# Mutational analysis of a minibinder against a Kaistia LprI family protein

The site on this lysozyme inhibitor LprI family protein from Kaistia posed a mixed chemical problem: a binder had to cover nonpolar helical surfaces while accommodating the charged and hydroxyl-bearing residues beside them. All structures and binding changes reported here were computed from predicted interfaces, not measured.

Target sequence: MLIWKSSAAAAILLALVTAAPASAQPAADAAATDPIDAELSRCLDSKDGESTAGMLVCLDAAYAAWDKELNTTYQALFKSLDSKSRGLLKRSQRQWVAFRDAERKFWQAPWTAGRGTLINVTLDQANVDLVKSRVLALRSYSNP

Starting binder, a helical design of 70 residues: MNEMIIMQLKFLLRKAEVILRRMNKIEERMAEGDGEDEEEIEEEIKELMRKIEEFEEDYKALAKEIKRQQ

Here is the predicted structure of the unmutated complex.
């Protein structure tokens, strides 16, 4: 019997897998509904995504992809609107950008120090979700 | 349950799945006993031990975080 199977880590691993609620378990083969989500899943499932550092790299790439998608989605919506609605959208987007920047700054504040490394991964996921949710909202305005 | 705790648990479970998968692969290689078994297996075990150490630190930090929120 290999020594790591009898370690505290092995017992913890078994308990977590057997006791975790379905909502906390990773999706086995769930295809993301968006290609950007699919690429994030591929990255996290790759060898590069096995460490905390690698998870952060995967999430940073997903953020960049969603940010690029946000710009494309915003411009398409903007062009489809009348001039009054364009003005209101522009103001709305400017406030959203300010909010995003404030949130990212808050996540780098001292309250995050000394709480382990998974909080950083979680906040990086929150950063991805923030941009993704804005893309989805803007898309919905084009298809009411 | 707290959304931050749930997300940390999701990433911890992902690491647990990776560790278990690699443990099983190493055991299969050792049972076969052929190929470039010695050097490759030793390197795989070393890498796995580092992942287990990281997992233990992550687990301890998450447990502390859960206690802090109570």
């Amino acid at each position: 019997m290999l020594i790591w199977k009898s370690s505290a880590a092995a017992a913890i691993l078994l308990a977590l897998v057997t006791a975790a609620p379905a909502s906390a378990q990773p999706a086995a083969d769930a295809a993301a509904t968006d290609p950007i989500d699919a690429e994030l899943s591929r990255c996290l499932d790759s060898k590069d995504g096995e460490s905390t550092a690698g998870m952060l790299v995967c999430l940073d790439a997903a953020y960049a992809a969603w940010d690029k998608e946000l710009n494309t989605t915003y411009q398409a919506l903007f062009k489809s609107l009348d001039s009054k609605s364009r003005g209101l959208l522009k103001r709305s987007q400017r406030q959203w950008v300010a909010f995003r920047d404030a949130e990212r700054k808050f996540w780098q504040a001292p309250w995050t120090a000394g709480r382990g490394t998974l909080i950083n991964v979680t906040l990086d996921q929150a950063n991805v979700d923030l941009v993704k949710s804005r893309v989805l909202a803007l898309r919905s305005y084009s298809n009411p | 349950m707290n959304e931050m705790i749930i997300m940390q648990l999701k990433f911890l479970l992902r690491k647990a799945e990776v560790i278990l998968r690699r443990m099983n692969k190493i055991e299969e290689r050792m049972a076969e006993g052929d190929g470039e078994d010695e050097e490759e297996i030793e390197e795989e075990i070393k890498e796995l031990m580092r992942k287990i150490e990281e997992f233990e630190e992550d687990y301890k930090a998450l447990a502390k975080e859960i206690k802090r929120q109570q």

Each candidate was made from the template, the best design up to that point. All mutations were in the binder.

## L12F

Binder Leu12, in helix 1, lay against target Leu16 and Leu118. L12F was predicted to improve on the starting design and became the template. Phenylalanine met the same leucines, so its larger ring may have filled this nonpolar space more fully.

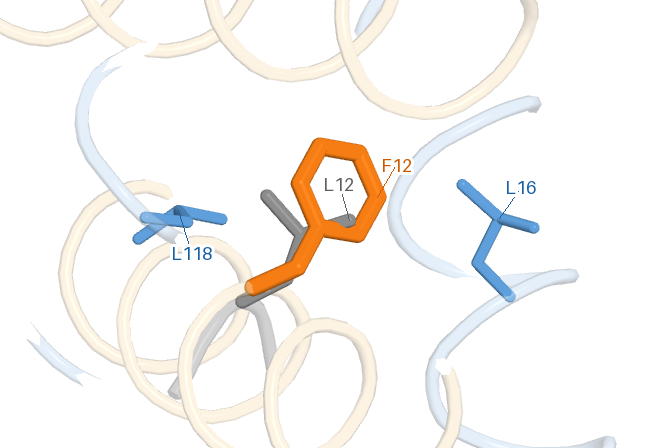
L12F beside target Leu16 and Leu118, with the old side chain gray, the new one orange and target residues blue. The close-ups each come from a single predicted structure, whose polar contacts are dashed; the text follows the consensus of the predictions, so the two can differ.

## M4L/E47H/A61N

Binder Met4, in helix 1, touched target Trp111 and Ile119. In helix 2, Glu47 had no consistent partner, and Ala61 grazed target Arg115 and Gly116. Predicted binding worsened, and the template was kept. Leu4 met target Ile119 and Thr122, His47 remained unengaged, and Asn61 settled against target Arg115 and Gly116. These contacts did not single out a cause.

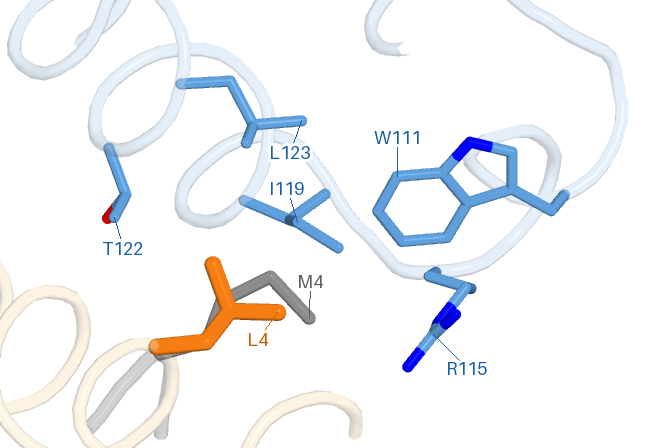
M4L with target Trp111, Arg115, Ile119, Thr122 and Leu123.

## F11Y

Binder Phe11, in helix 1, rested on target Met55, Val121 and Gln125. The computed effect of F11Y on binding was about neutral, and it was not adopted. Tyrosine kept the Met55 and Val121 contacts, reached target Leu44 and hydrogen-bonded to Gln125. The site apparently accepted the hydroxyl without benefiting from it.

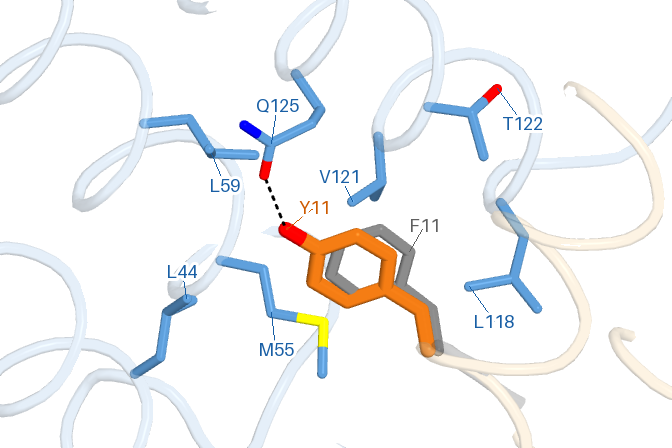
F11Y among target Leu44, Met55, Val121, Gln125 and neighboring residues.

## R21Y/R22Y/D58Q

Binder Arg21 and Arg22, in helix 1, formed salt bridges with target Glu50, with Arg22 also near target Lys47. Binder Asp58, in helix 2, hydrogen-bonded to target Thr117 and touched Leu118. With these mutations, the modelled interaction was severely undermined, and the template stood. No reliable pose emerged. Lost charge pairing was a plausible cause, although the mutations could not be separated.

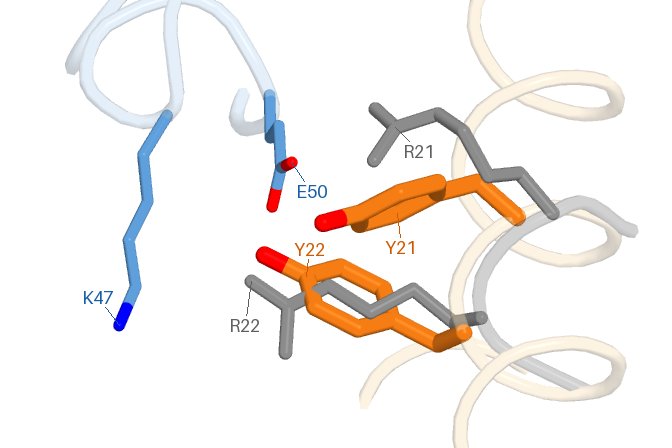
R21Y/R22Y laid onto the earlier design's pose, near target Lys47 and Glu50.

## M4L

Binder Met4, which contacted target Trp111 and Ile119, was now mutated alone. M4L left predicted affinity essentially as it was, and methionine stayed. Leucine kept those partners and added target Thr122 and Leu123, suggesting that either nonpolar side chain suited this patch. The earlier M4L/E47H/A61N loss therefore probably involved its other mutations.

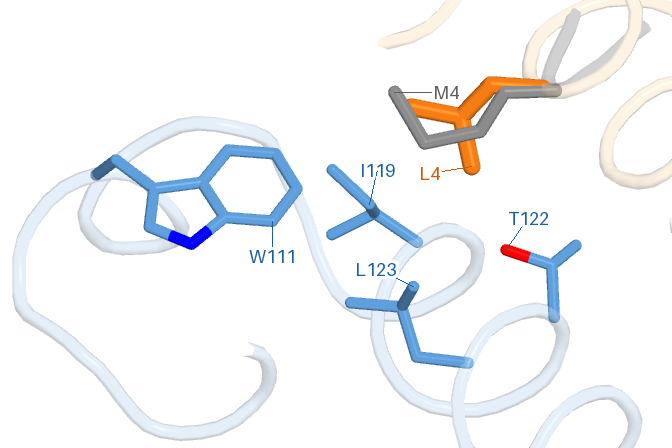
M4L with target Trp111, Ile119, Thr122 and Leu123, the old binder laid onto the new pose.

## E65I

Binder Glu65, in helix 2, lay along target Arg115 and formed a salt bridge with it. Modelled in complex with the target, the E65I variant appeared a much weaker binder and was set aside. Isoleucine only brushed Arg115. A branched hydrocarbon, unable to accept hydrogen bonds, was probably a poor partner for this charged loop residue.

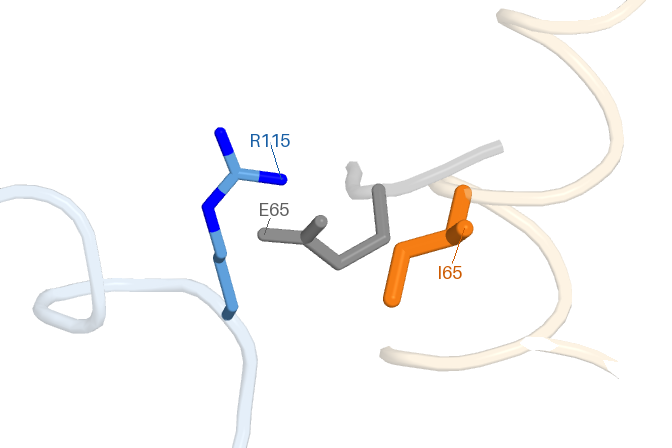
E65I beside target Arg115.

## R22D

Binder Arg22 paired with target Glu50 while sitting near the like charge of target Lys47. R22D was a predicted regression from the template and was dropped. Aspartate placed a negative charge near Glu50, and binder Ile26 lost contact with target Trp4. Turning attraction into repulsion likely outweighed any relief near Lys47.

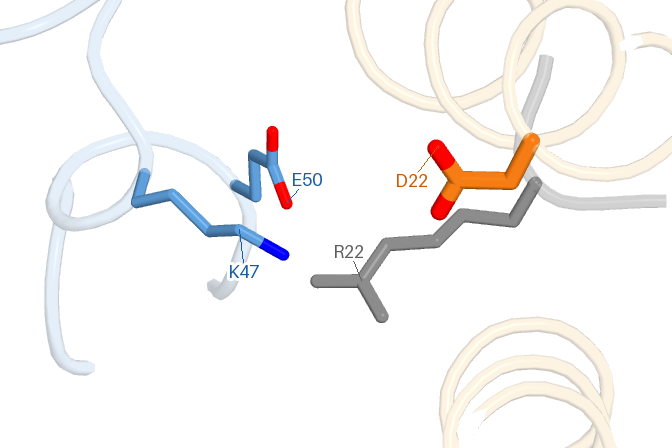
R22D with target Lys47 and Glu50.

## Q8D/F11Y/D58E

Binder Gln8, in helix 1, touched target Leu118 and Ile119. Binder Phe11 covered target Met55, Val121 and Gln125, while binder Asp58 engaged target Thr117 and Leu118. Computed binding worsened sharply, leaving the template unchanged. The candidate could not be placed with confidence. Since F11Y alone had been neutral, suspicion fell on Q8D, D58E or the combination.

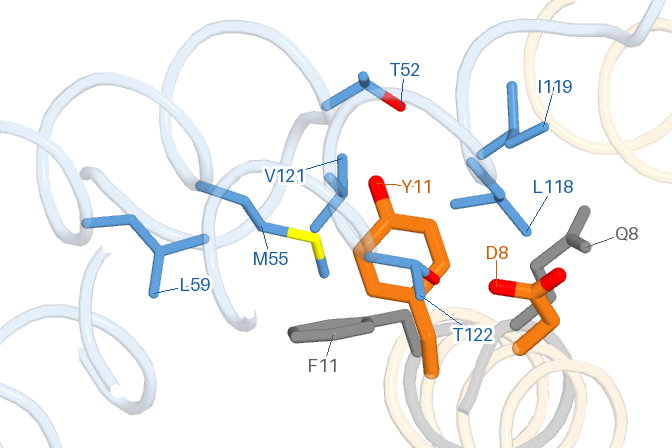
Q8D/F11Y laid onto the earlier design's pose, with target residues including Met55, Leu118, Ile119, Val121 and Thr122.

## L48I/D58T/A61E

In binder helix 2, Leu48 lacked a stable contact, Asp58 engaged target Thr117 and Leu118, and Ala61 skimmed target Arg115 and Gly116. The predicted effect on binding was detrimental, and none of the mutations was retained. Ile48 reached target Trp4, and Glu61 touched Gly116 and hydrogen-bonded to Thr117. Thr58 stayed on Leu118 but lost the Thr117 bond. The gains may have been outweighed by removal of the aspartate or by losses elsewhere, including the bond from binder Glu54 to the target Thr52 backbone.

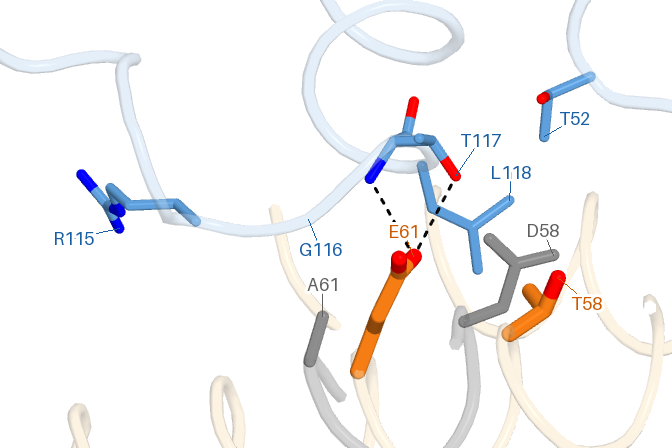
D58T/A61E with target Thr52, Arg115, Gly116, Thr117 and Leu118.

## K51R

Binder Lys51, in helix 2, lay against target Glu50 in a salt bridge. K51R left the modelled strength of the interaction largely undisturbed and was not carried forward. The pose shifted, with arginine hydrogen-bonding to the Glu50 backbone and touching target Ser51. Contacts gained and lost across the interface seemingly balanced.

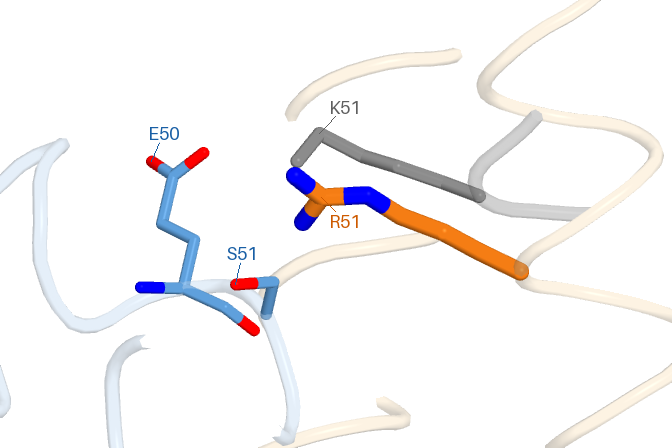
K51R with target Glu50 and Ser51.

## K15M

Binder Lys15, in helix 1, hydrogen-bonded to target Thr52 and leaned on Met55. K15M weakened predicted affinity for the target, so lysine was kept. Methionine touched only target Ser51, and binder Gln8 moved off target Leu118 and Ile119. A side chain of similar length apparently could not replace the hydrogen-bonding amine.

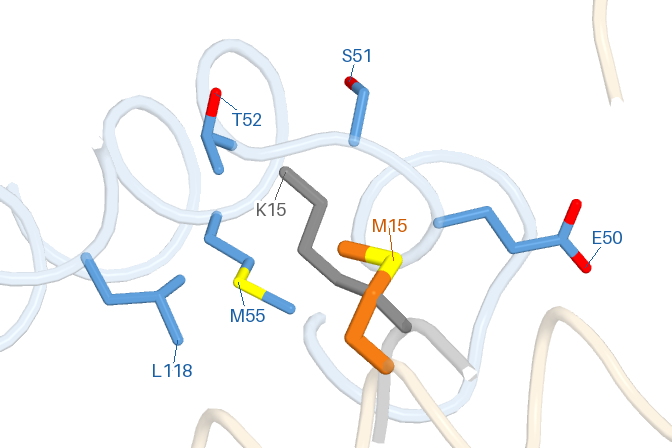
K15M with target Glu50, Ser51, Thr52, Met55 and Leu118.

## Q8D/V18A/E65Q

In binder helix 1, Gln8 touched target Leu118 and Ile119, and Val18 touched target Glu50. Binder Glu65 formed its salt bridge with target Arg115. In the modelled complex, this variant appeared a much stronger binder, and it became the template.

Asp8 stayed on Leu118 and hydrogen-bonded to target Thr122 through both side chain and backbone. The smaller Ala18 fitted against target Gly49 and Glu50, Gln65 remained against Arg115, and binder Arg14 gained hydrogen bonding to target Ser41. New polar bonds and a closer fit may have contributed, but no single mutation could be credited. The result suggested that the Arg115 salt bridge was dispensable here, and that Q8D alone was unlikely to explain the Q8D/F11Y/D58E loss.

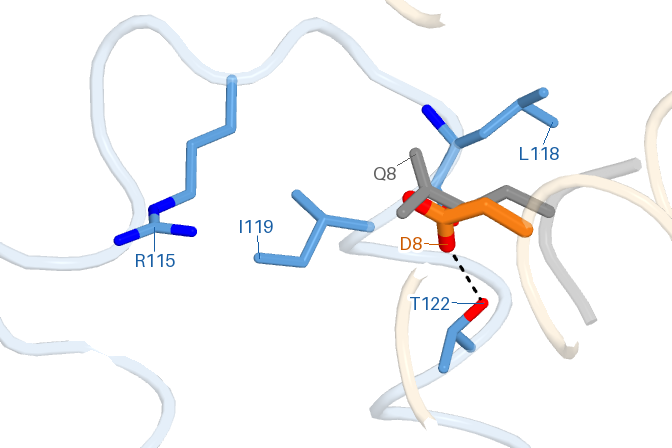
Q8D with target Arg115, Leu118, Ile119 and Thr122.

## E54H

Binder Glu54, in helix 2, touched target Ser51 and hydrogen-bonded to the Thr52 backbone. E54H was computed to be a large regression from the template and was discarded. No dependable pose was available to inspect. The histidine ring may have lacked the reach and geometry with which glutamate accepted that bond.

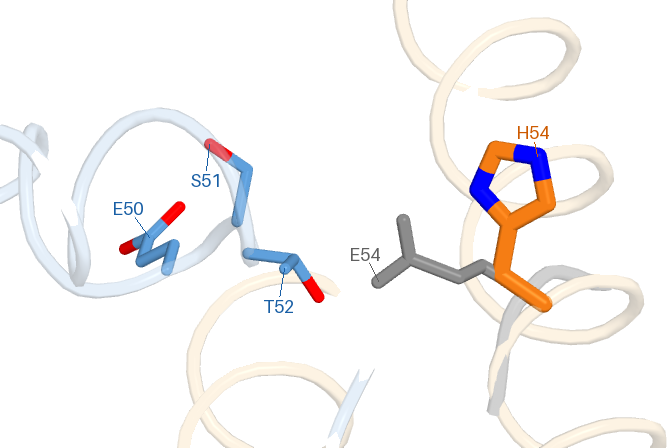
E54H with target Glu50, Ser51 and Thr52.

## D58M

In this template, binder Asp58 contacted only target Leu118. Predicted binding worsened greatly with D58M, and aspartate was retained. The binder's placement became uncertain, and the Leu118 contact alone did not explain the loss. Every candidate replacing Asp58 had fared worse, suggesting a preference for a short carboxylate, although only this one isolated the position.

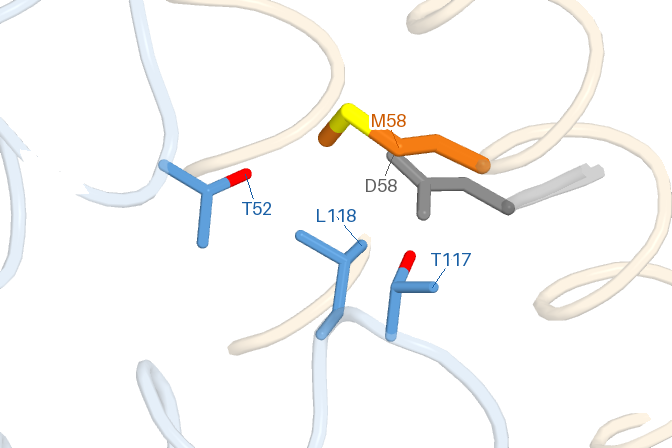
D58M with target Thr52, Thr117 and Leu118.

## K15S

Binder Lys15 now ran along target Glu50, Ser51 and Met55 and hydrogen-bonded to Thr52. The modelled effect of K15S on binding was strongly detrimental, and the template stood. No trustworthy arrangement of the complex was found. Together with K15M, this suggested that the position needed both the reach and the charged tip of lysine.

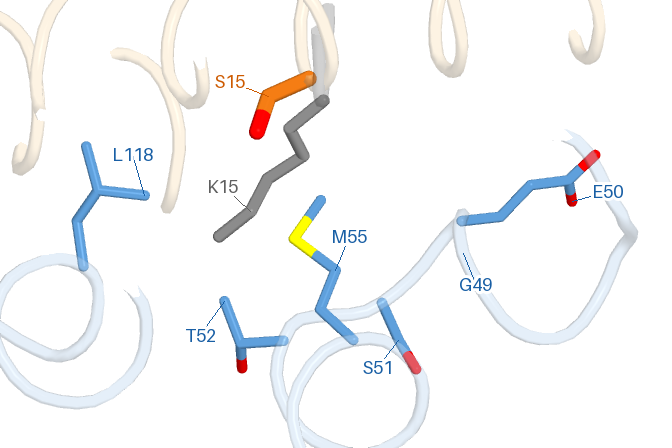
K15S with target Gly49, Glu50, Ser51, Thr52, Met55 and Leu118.

## R21H

In this template, binder Arg21 lay against target Asp45 and hydrogen-bonded to its backbone. R21H substantially undermined the predicted interaction and was not adopted. Histidine made no lasting target contact, and binder Asp8, Ile26 and Met30 also lost interactions. The shorter, mostly neutral ring probably could not reach this acidic region as arginine had.

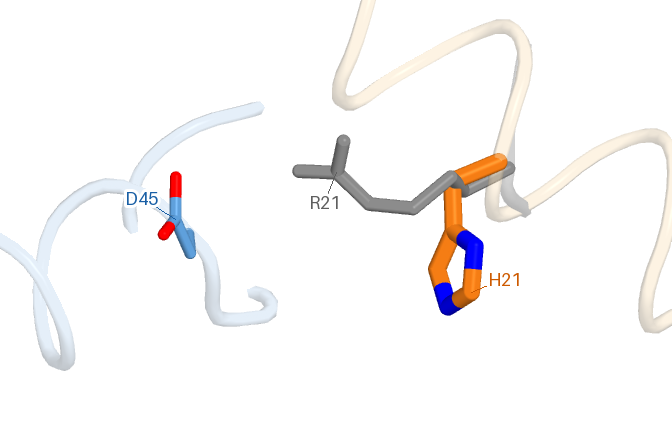
R21H beside target Asp45.

## Final design and site preferences

The best design overall carried Q8D/L12F/V18A/E65Q. It was predicted to bind far better than the start, with a confidently modelled interface.

Final sequence: MNEMIIMDLKFFLRKAEAILRRMNKIEERMAEGDGEDEEEIEEEIKELMRKIEEFEEDYKALAKQIKRQQ

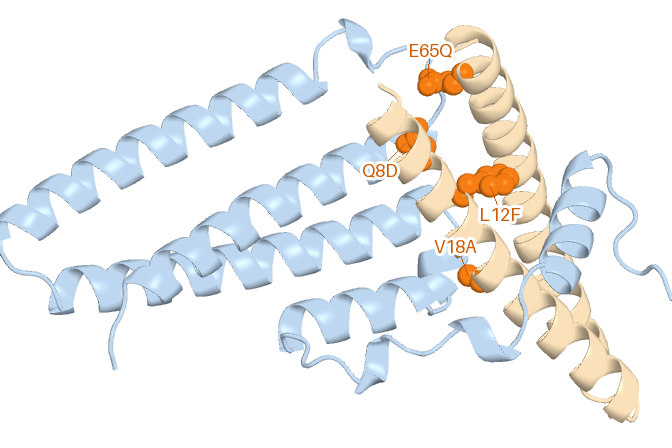
The whole final complex, with the target pale blue, the binder pale orange and side chains differing from the start as orange spheres.

The predictions favored nonpolar side chains over the target's hydrophobic surfaces: phenylalanine at binder position 12 against target Leu118, phenylalanine or tyrosine at 11 against target Met55 and Val121, and methionine or leucine at 4 near target Ile119. Binder Met23, Ile26 and Phe55 helped cover target Trp4, Ile12 and Leu13, but were never varied. Asp8, Ala18 and Gln65 in the binder were favored as a set.

The clearest predicted preferences were polar. Around the target stretch from Asp45 to Thr52, they were for long basic side chains at binder positions 15, 21 and 22, and for glutamate at 54, with lysine or arginine tolerated at 51. Aspartate was preferred at 58, and a polar side chain able to reach target Arg115 at 65. The predictions argued against shortening binder Lys15 or Arg21, placing an acid at 22 or histidine at 54, and putting nonpolar residues at 15, 58 or 65.